# A nanobody against a DsrE family protein

The surface covered by this nanobody is a patchwork of helices, loops and strands on a DsrE family protein from Comamonadaceae. It offers charged side chains, exposed backbone and a few aromatic rings. The structures and every effect on binding described here come from computation, not from experiment.

Target sequence: MRRVFLAWLFVATSAWAGADAPSKFDGAALGAQRAVYQFNYQTPEDLVQGLGYINNHLKALKEFGDSANSHLVVVAHGNELHMLSRLNHAAYPDIYDELKSLSDQGVQFRVCRNAANFRGYKTEDFYDVVTVVPAAMTELAKWQGKGYAYVSGNVIQRTKRAALGPSPAQSKN

Starting nanobody: QVQLVESGGALVQPGGSLRLSCAASGFTVSTYHMRWYRQAPGKEREWVAGMIGNTGFTSYEDSVKGRFTISRDDARNTVYLQMNSLKPEDTAVYYCNVRDDDTYWGQGTQVTVSS

Predicted structure:
Amino acid sequence: MRRVFLAWLFVATSAWAGADAPSKFDGAALGAQRAVYQFNYQTPEDLVQGLGYINNHLKALKEFGDSANSHLVVVAHGNELHMLSRLNHAAYPDIYDELKSLSDQGVQFRVCRNAANFRGYKTEDFYDVVTVVPAAMTELAKWQGKGYAYVSGNVIQRTKRAALGPSPAQSKN
Amino acid sequence: QVQLVESGGALVQPGGSLRLSCAASGFTVSTYHMRWYRQAPGKEREWVAGMIGNTGFTSYEDSVKGRFTISRDDARNTVYLQMNSLKPEDTAVYYCNVRDDDTYWGQGTQVTVSS
């Protein structure tokens, strides 16, 4: 009788195992990182989310790594080139400010000349923080050949938790 | 071979001024994005100011904007950081930086603002 209650107390303390047990945060040191991102977006505005990935990467390196000695390279060859052009600055003024802020922190933005030519852009049509290179594929090969980690810049539409399904968890956003 | 040599760090009183220099060799400062960073004790190295090489466009971290000015002397291949209205929180080792395919740092110069 008393020993059955002791068994229930031990079962209650083991409720942190299995499907009810929460995850742990891994904040282990990242060190310095070198990465090359491929950007190749269908809509120009997808660039905004892609730049968000770069900013999140830098923020994580500032908190858990070595952002000053890290190097993030972006190789762009999609329709986002439209937002990388200084000819379109009046339409998207916040984009230059974000590119410059990231470039100040050491991010490089490199644009494929072939992709630019296809869209009727010349080298001088891009922002001063952008470098135009002969081809995106040779750039991606160059940086990976230097030991840079390849990161897909692929984006999807982001959806808040409340809209993902019929059974939202307790309010925690 | 790329080299960056900082100088001009000193002990100054709050409200004082300093000019830091970064003498560069192995490349031309006017063709690269030149940057100043600083590292306070116990903190990570943080960006302070930058100058885009081809346009000379300058930018500043918010806490130094209006007090610090980055400039360059192309004939001397040297970048400067003029620091005015110095505060104790500006105390740090200041580093010059350039990046091409690789990242290059100078040895740093100590700035101490003592009340």
């Amino acid at each position: 009788m008393r020993r059955v209650f002791l068994a229930w107390l031990f079962v209650a303390t083991s409720a942190w195992a299995g499907a009810d047990a929460p995850s742990k945060f891994d904040g282990a040191a990242l060190g310095a990182q070198r990465a090359v991102y491929q950007f190749n977006y269908q809509t120009p505005e997808d660039l905004v989310q892609g730049l968000g990935y770069i900013n999140n990467h830098l923020k994580a390196l500032k908190e858990f790594g070595d952002s000053a000695n890290s190097h993030l390279v972006v190789v762009a060859h999609g329709n986002e080139l439209h937002m990388l052009s200084r000819l379109n600055h009046a339409a998207y003024p916040d984009i230059y400010d974000e590119l410059k802020s990231l470039s100040d922190q050491g991010v490089q933005f490199r644009v494929c000349r072939n992709a630019a030519n296809f869209r009727g852009y010349k080298t001088e049509d891009f922002y001063d923080v952008v470098t135009v290179v002969p081809a995106a594929m040779t750039e991606l090969a160059k940086w990976q050949g230097k030991g840079y980690a390849y990161v897909s810049g692929n984006v999807i539409q982001r959806t808040k938790r409340a809209a993902l399904g019929p059974s939202p968890a307790q309010s925690k956003n | 071979q790329v080299q960056l040599v900082e100088s001009g760090g000193a002990l100054v009183q709050p409200g004082g001024s300093l000019r830091l220099s970064c003498a560069a060799s192995g490349f031309t400062v006017s063709t690269y994005h030149m940057r100043w960073y600083r590292q306070a004790p116990g903190k990570e190295r943080e960006w302070v100011a930058g100058m885009i090489g081809n346009t000379g466009f300058t930018s500043y971290e918010d806490s130094v904007k209006g007090r610090f000015t980055i400039s360059r002397d192309d004939a001397r291949n040297t970048v400067y950081l003029q620091m005015n209205s110095l505060k104790p929180e500006d105390t740090a080792v200041y580093y010059c930086n350039v990046r091409d395919d690789d990242t290059y740092w100078g040895q740093g110069t100590q700035v101490t603002v003592s009340s």

Residues are numbered sequentially along each chain, not by an antibody scheme.

## CDR3 and CDR2 at opposite sides of the site

What does D102N do in the binder's CDR3? It is predicted to leave binding about the same. The aspartate only grazes target K146, and the asparagine makes no lasting contact, so the charge seems to contribute little in this setting. The starting nanobody remains the best design so far.

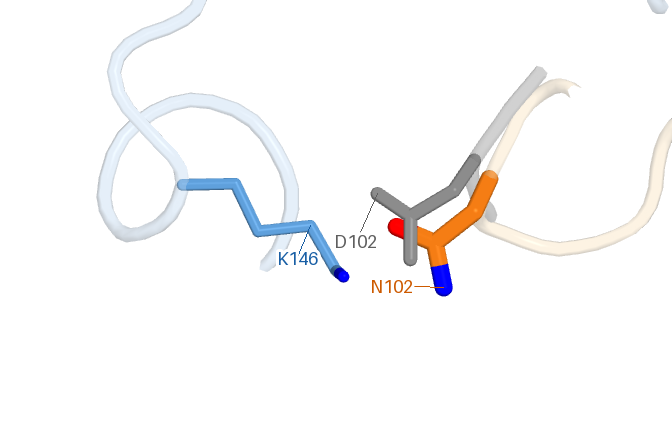
D102N near target K146, with the old side chain in gray, the new one in orange and the target in blue. Only one of the repeated predictions is pictured each time, with dashes for its possible hydrogen bonds; the text follows the consensus of the predictions, so the two can differ.

How does I52V/D101Q fare? The pair is predicted to weaken binding and is dropped. Binder I52 in CDR2 rests against target K100 and D128, while binder D101 forms a salt bridge with target K142 and lies against W143 and K146. The variant cannot be placed reliably on the target, and either the smaller hydrophobic group or the lost charge could be responsible.

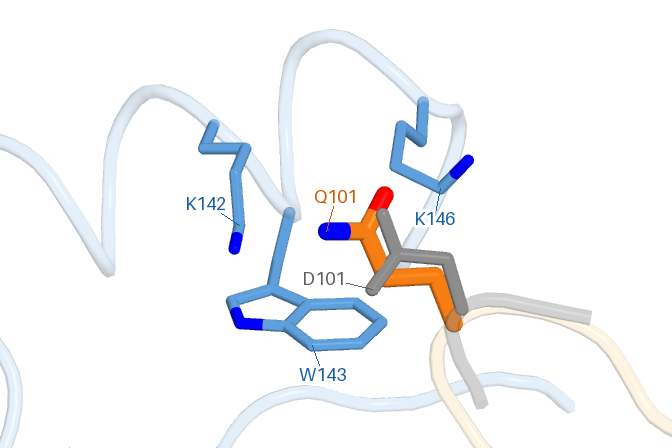
D101Q with target K142, W143 and K146.

What about D101N alone? This variant is predicted to bind far worse, and D101 stays. Asparagine has nearly the shape of aspartate but cannot form the salt bridge to target K142. That suggests the charge matters here, although the variant's own contacts are uncertain.

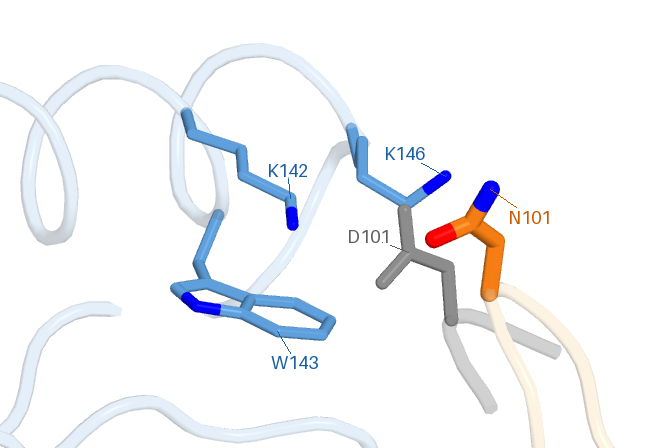
D101N, laid onto the earlier design's pose, with target K142, W143 and K146.

What follows from T55A/R99N? The combination is computed to be strongly unfavorable and is discarded. Binder T55 hydrogen-bonds to target D128, and binder R99 reaches the backbone of target S70 and G106 while leaning on H71. Alanine has no hydroxyl and asparagine lacks arginine's reach, but no dependable complex emerges, and the two effects cannot be separated.

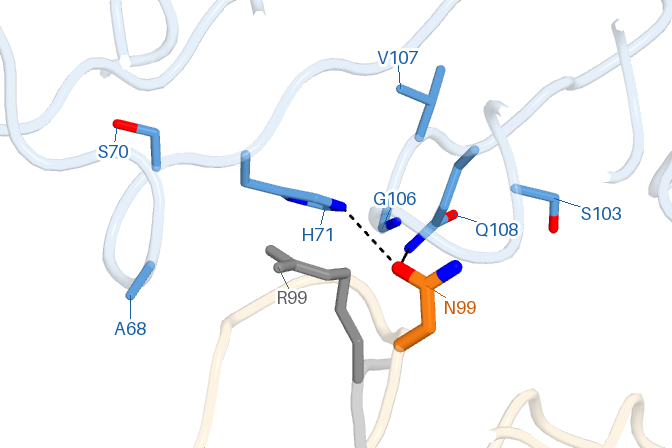
R99N among target residues including S70, H71, G106 and Q108.

How does the binder respond to D101E? It is predicted to bind worse, so aspartate is retained. Glutamate keeps the charge that pairs with target K142 but carries it one methylene farther out, and the variant has no well-defined placement. Taken with D101N, this suggests that the site beside target W143 and K146 suits a side chain that is both acidic and short.

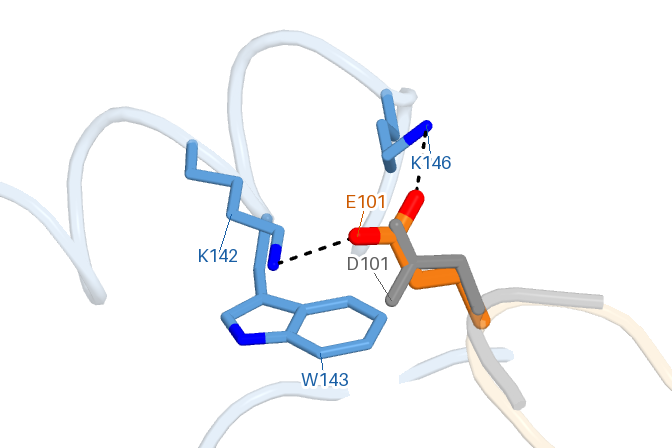
D101E beside target K142, W143 and K146.

## CDR1 and CDR2 around the target's D104 helix and D128 loop

What is the effect of R35L in CDR1? It is predicted to weaken binding greatly and is not adopted. Binder R35 donates hydrogen bonds to the backbone of target S103 and D104, which a leucine side chain cannot do. The new complex is uncertain, but losing a donor for this exposed backbone is a plausible cause.

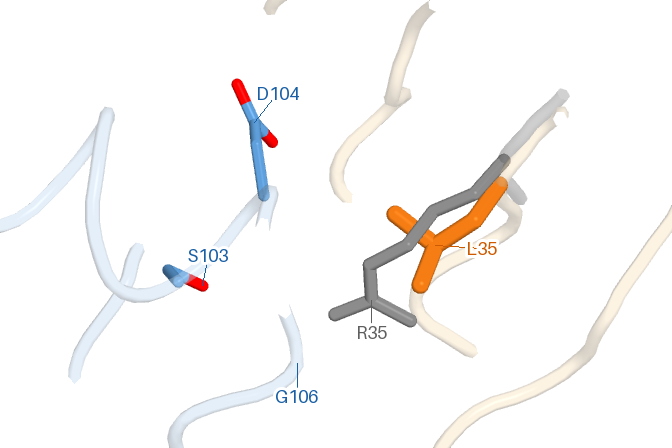
R35L with target S103, D104 and G106.

What happens with S59R in CDR2? The change is computed to be highly unfavorable, and serine stays. The binder's small S59 hydrogen-bonds to both K100 and D104 of the target. Arginine probably crowds this spot and brings a positive charge close to the lysine, though there is no trustworthy structure to confirm it.

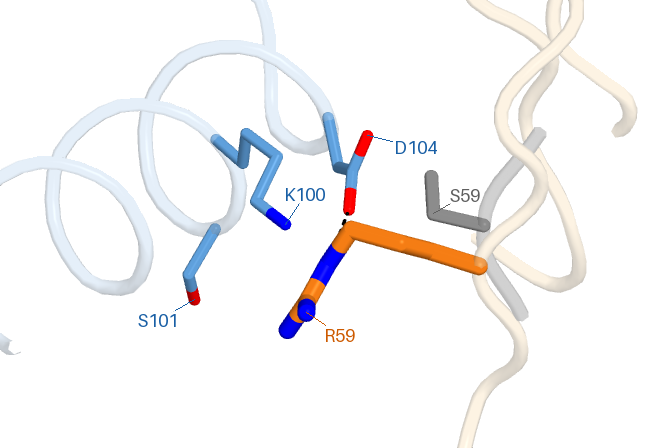
S59R near target K100, S101 and D104.

How does T55S compare? It is predicted to strengthen binding, and this variant becomes the best design so far. The binder's serine, like the threonine before it, sits against target D128 and hydrogen-bonds to it. The methyl group appears dispensable, but the unchanged contacts do not explain the gain.

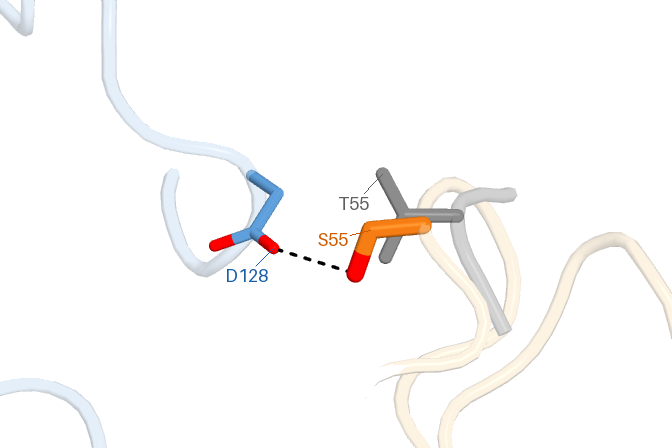
T55S next to target D128.

With T55S in place, what does H33R do? The variant is predicted to bind much worse and is set aside. Binder H33 in CDR1 nestles against target S103 and D104 and hydrogen-bonds to both. Arginine can also donate hydrogen bonds, but it may be too long for a space that fits a compact ring, and its position is unresolved.

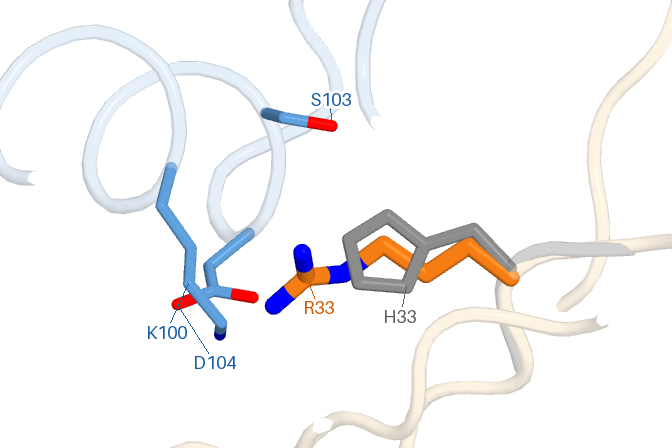
H33R, laid onto the earlier design's pose, with target K100, S103 and D104.

And I52E? This change is computed to be very unfavorable, so isoleucine remains. In the best design so far, binder I52 lies against target K100, D128 and V129. No reliable arrangement is found with glutamate, which would presumably remove nonpolar contact and put a negative charge beside target D128.

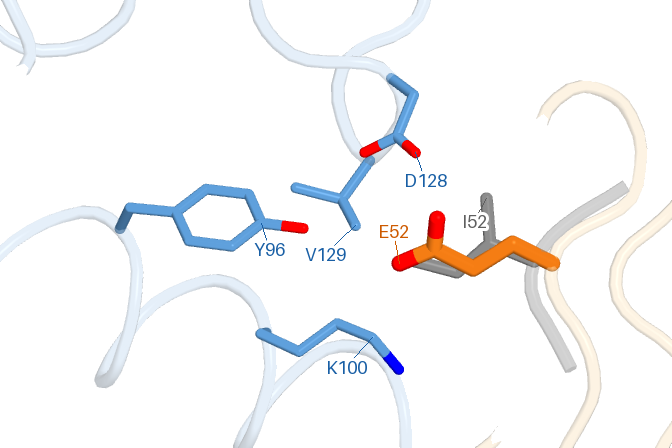
I52E with target Y96, K100, D128 and V129.

## The binder's loops near target Q108, Y96 and S103

What comes of D100G in CDR3? It is computed to be favorable and joins T55S in the best design so far. Binder position 100 hydrogen-bonds to target Q108 through its backbone, so glycine keeps that bond.

The neighbors shift, however. Binder R99 trades its bond to the backbone of target G106 for one to A68 and loses contact with H71. Binder D101 leaves target W143 and gains a backbone hydrogen bond to K146. Glycine's flexibility may let the loop settle differently, and removing one of three consecutive acids may also help.

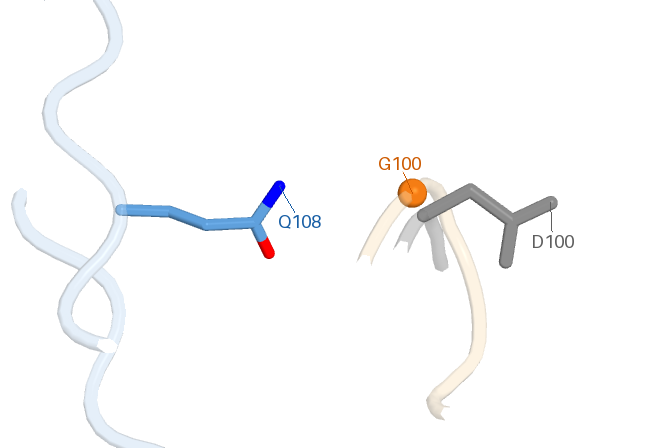
D100G beside target Q108.

How does F57V turn out in CDR2? The variant is predicted to bind better, and the change is carried forward. The binder's phenylalanine lies against target Y96 and K100, whereas valine only brushes those residues and D128. The contacts do not account for the improvement, though they suggest that a large ring is unnecessary here.

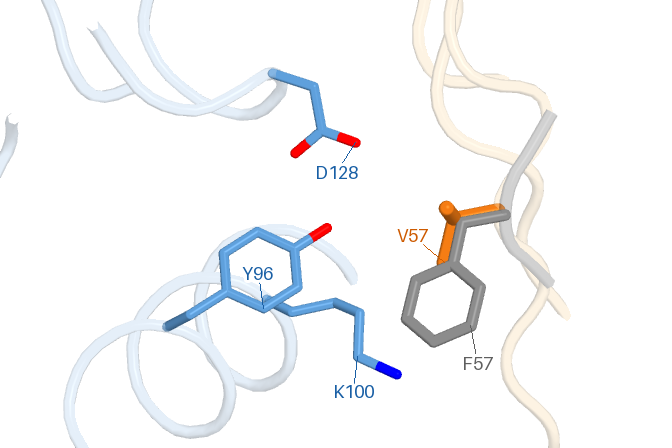
F57V with target Y96, K100 and D128.

What does R35Y/T103L do? Together these changes are predicted to strengthen binding, and both enter the best design so far. Binder Y35 keeps a hydrogen bond to the backbone of target S103 and lays its ring against D104 and G106. Unlike the leucine tried earlier, it offers a donor as well as a nonpolar surface. Binder L103 fits against target N69 and H71, where threonine only skims H71.

Elsewhere, binder D101 moves its salt bridge from target K142 to K146, and binder D102 moves its own from target K146 to R34. Binder R99 regains contact with target H71, and binder E44 is no longer close to the like charge of target D66. Closer packing and better charge pairing may both contribute, but neither change can be credited alone.

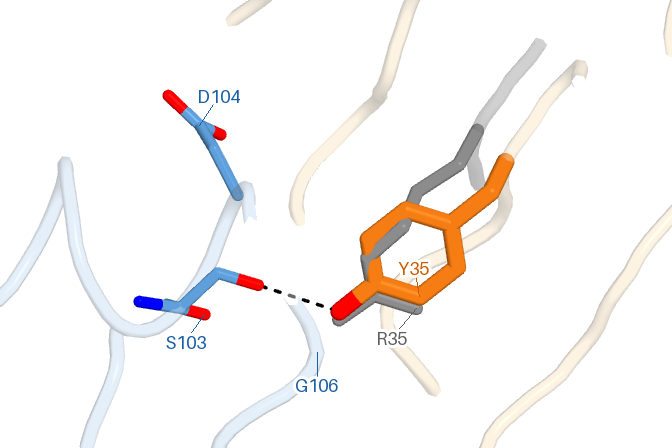
R35Y with target S103, D104 and G106.

## CDR3 around target H71

What difference does R99K make? Predicted binding is essentially unchanged, and arginine is kept. Lysine preserves the contacts with target H71 and G106 and the backbone bond to Q108. The hydrogen bonds to the backbone of target A68 and S70 disappear, as does the contact between binder L103 and target H71. A long, positive side chain may therefore matter more than those particular bonds.

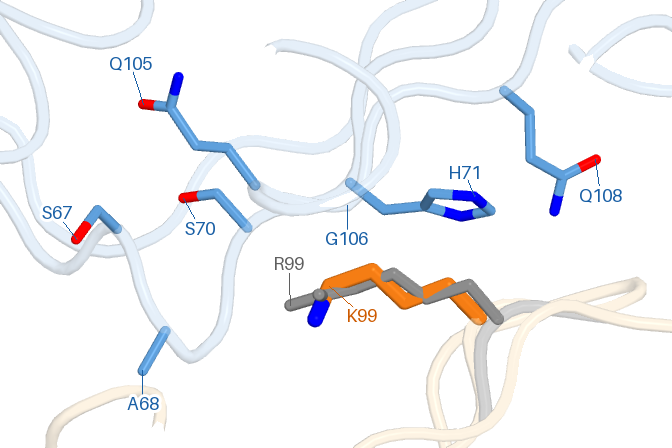
R99K among target residues including A68, S70, H71, G106 and Q108.

Where does G100L lead? It is computed to be roughly neutral, so glycine stays. Leucine makes only glancing contact with target H71, Q108 and W143, and glycine's backbone bond to Q108 is lost. Binder R99 now rests against target Q108 but gives up its bonds to S70 and Q108, while binder D102 loses its bond to target Y148. Since leucine does about as well as glycine, the earlier gain may owe more to removing aspartate than to adding flexibility.

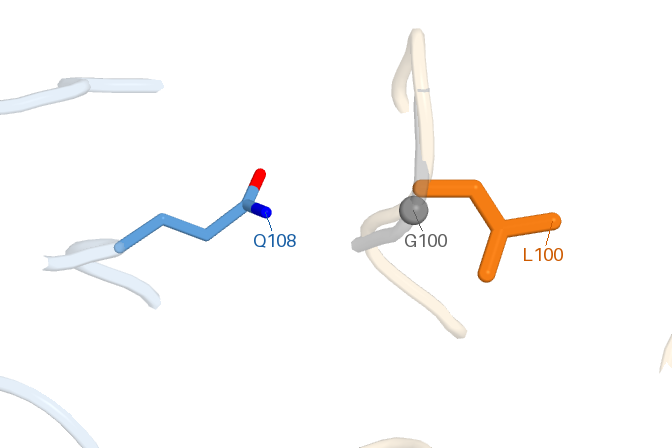
G100L next to target Q108.

What is the result of D102E? The variant is predicted to bind about as well as the best design so far and is not taken up. Binder D102 has a salt bridge to target R34 and a hydrogen bond to Y148, whereas glutamate merely grazes target H71, K146 and Y148. The contacts do not explain why this costs so little, but the tolerance agrees with D102N.

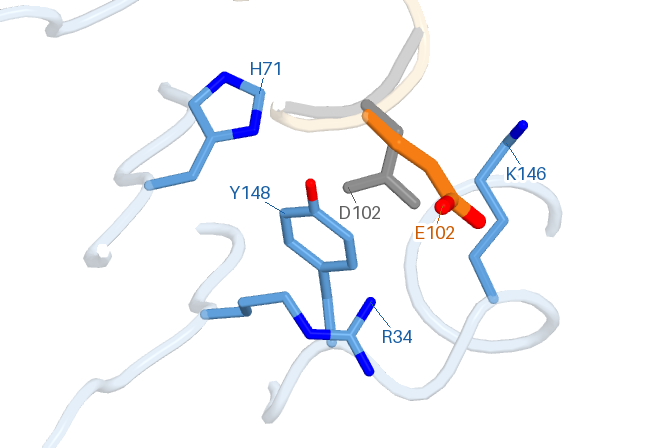
D102E with target R34, H71, K146 and Y148.

## The whole interface

The best design overall carries R35Y/T55S/F57V/D100G/T103L. It is predicted to bind far better than the starting nanobody, and its interface is modelled with confidence.

Final sequence: QVQLVESGGALVQPGGSLRLSCAASGFTVSTYHMYWYRQAPGKEREWVAGMIGNSGVTSYEDSVKGRFTISRDDARNTVYLQMNSLKPEDTAVYYCNVRGDDLYWGQGTQVTVSS

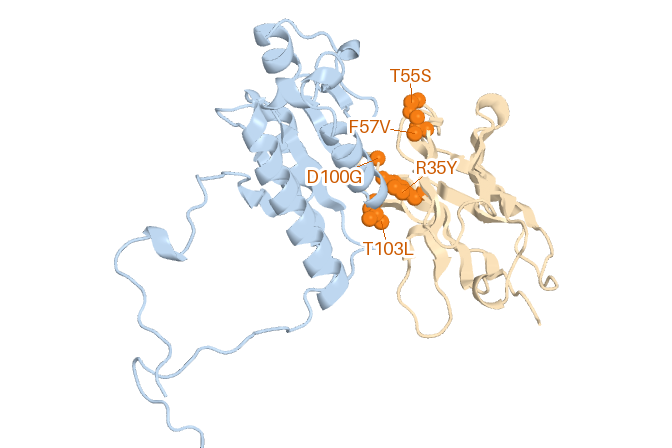
The final complex, with the target in pale blue, the binder in pale orange and the side chains that differ from the start as orange spheres.

What does this target want from a binder? Along the target helix bearing K100, S103 and D104, the predictions favor well-fitted hydrogen-bonding groups: a compact H33, a small S59 and a donor at binder position 35, with tyrosine preferred when accompanied by L103. Near target D128, they favor the binder's nonpolar I52, the small hydroxyl of S55 and valine over phenylalanine at 57. Binder framework residues Y37, R45, W47 and W105 also make contacts but are untested.

In CDR3, the predictions favor a short acid at 101, a long positive side chain at 99 and an uncharged residue at 100, while 102 tolerates the similar side chains tried. They argue against arginine at binder positions 33 and 59, leucine at 35, glutamate at 52, and neutralizing or lengthening D101.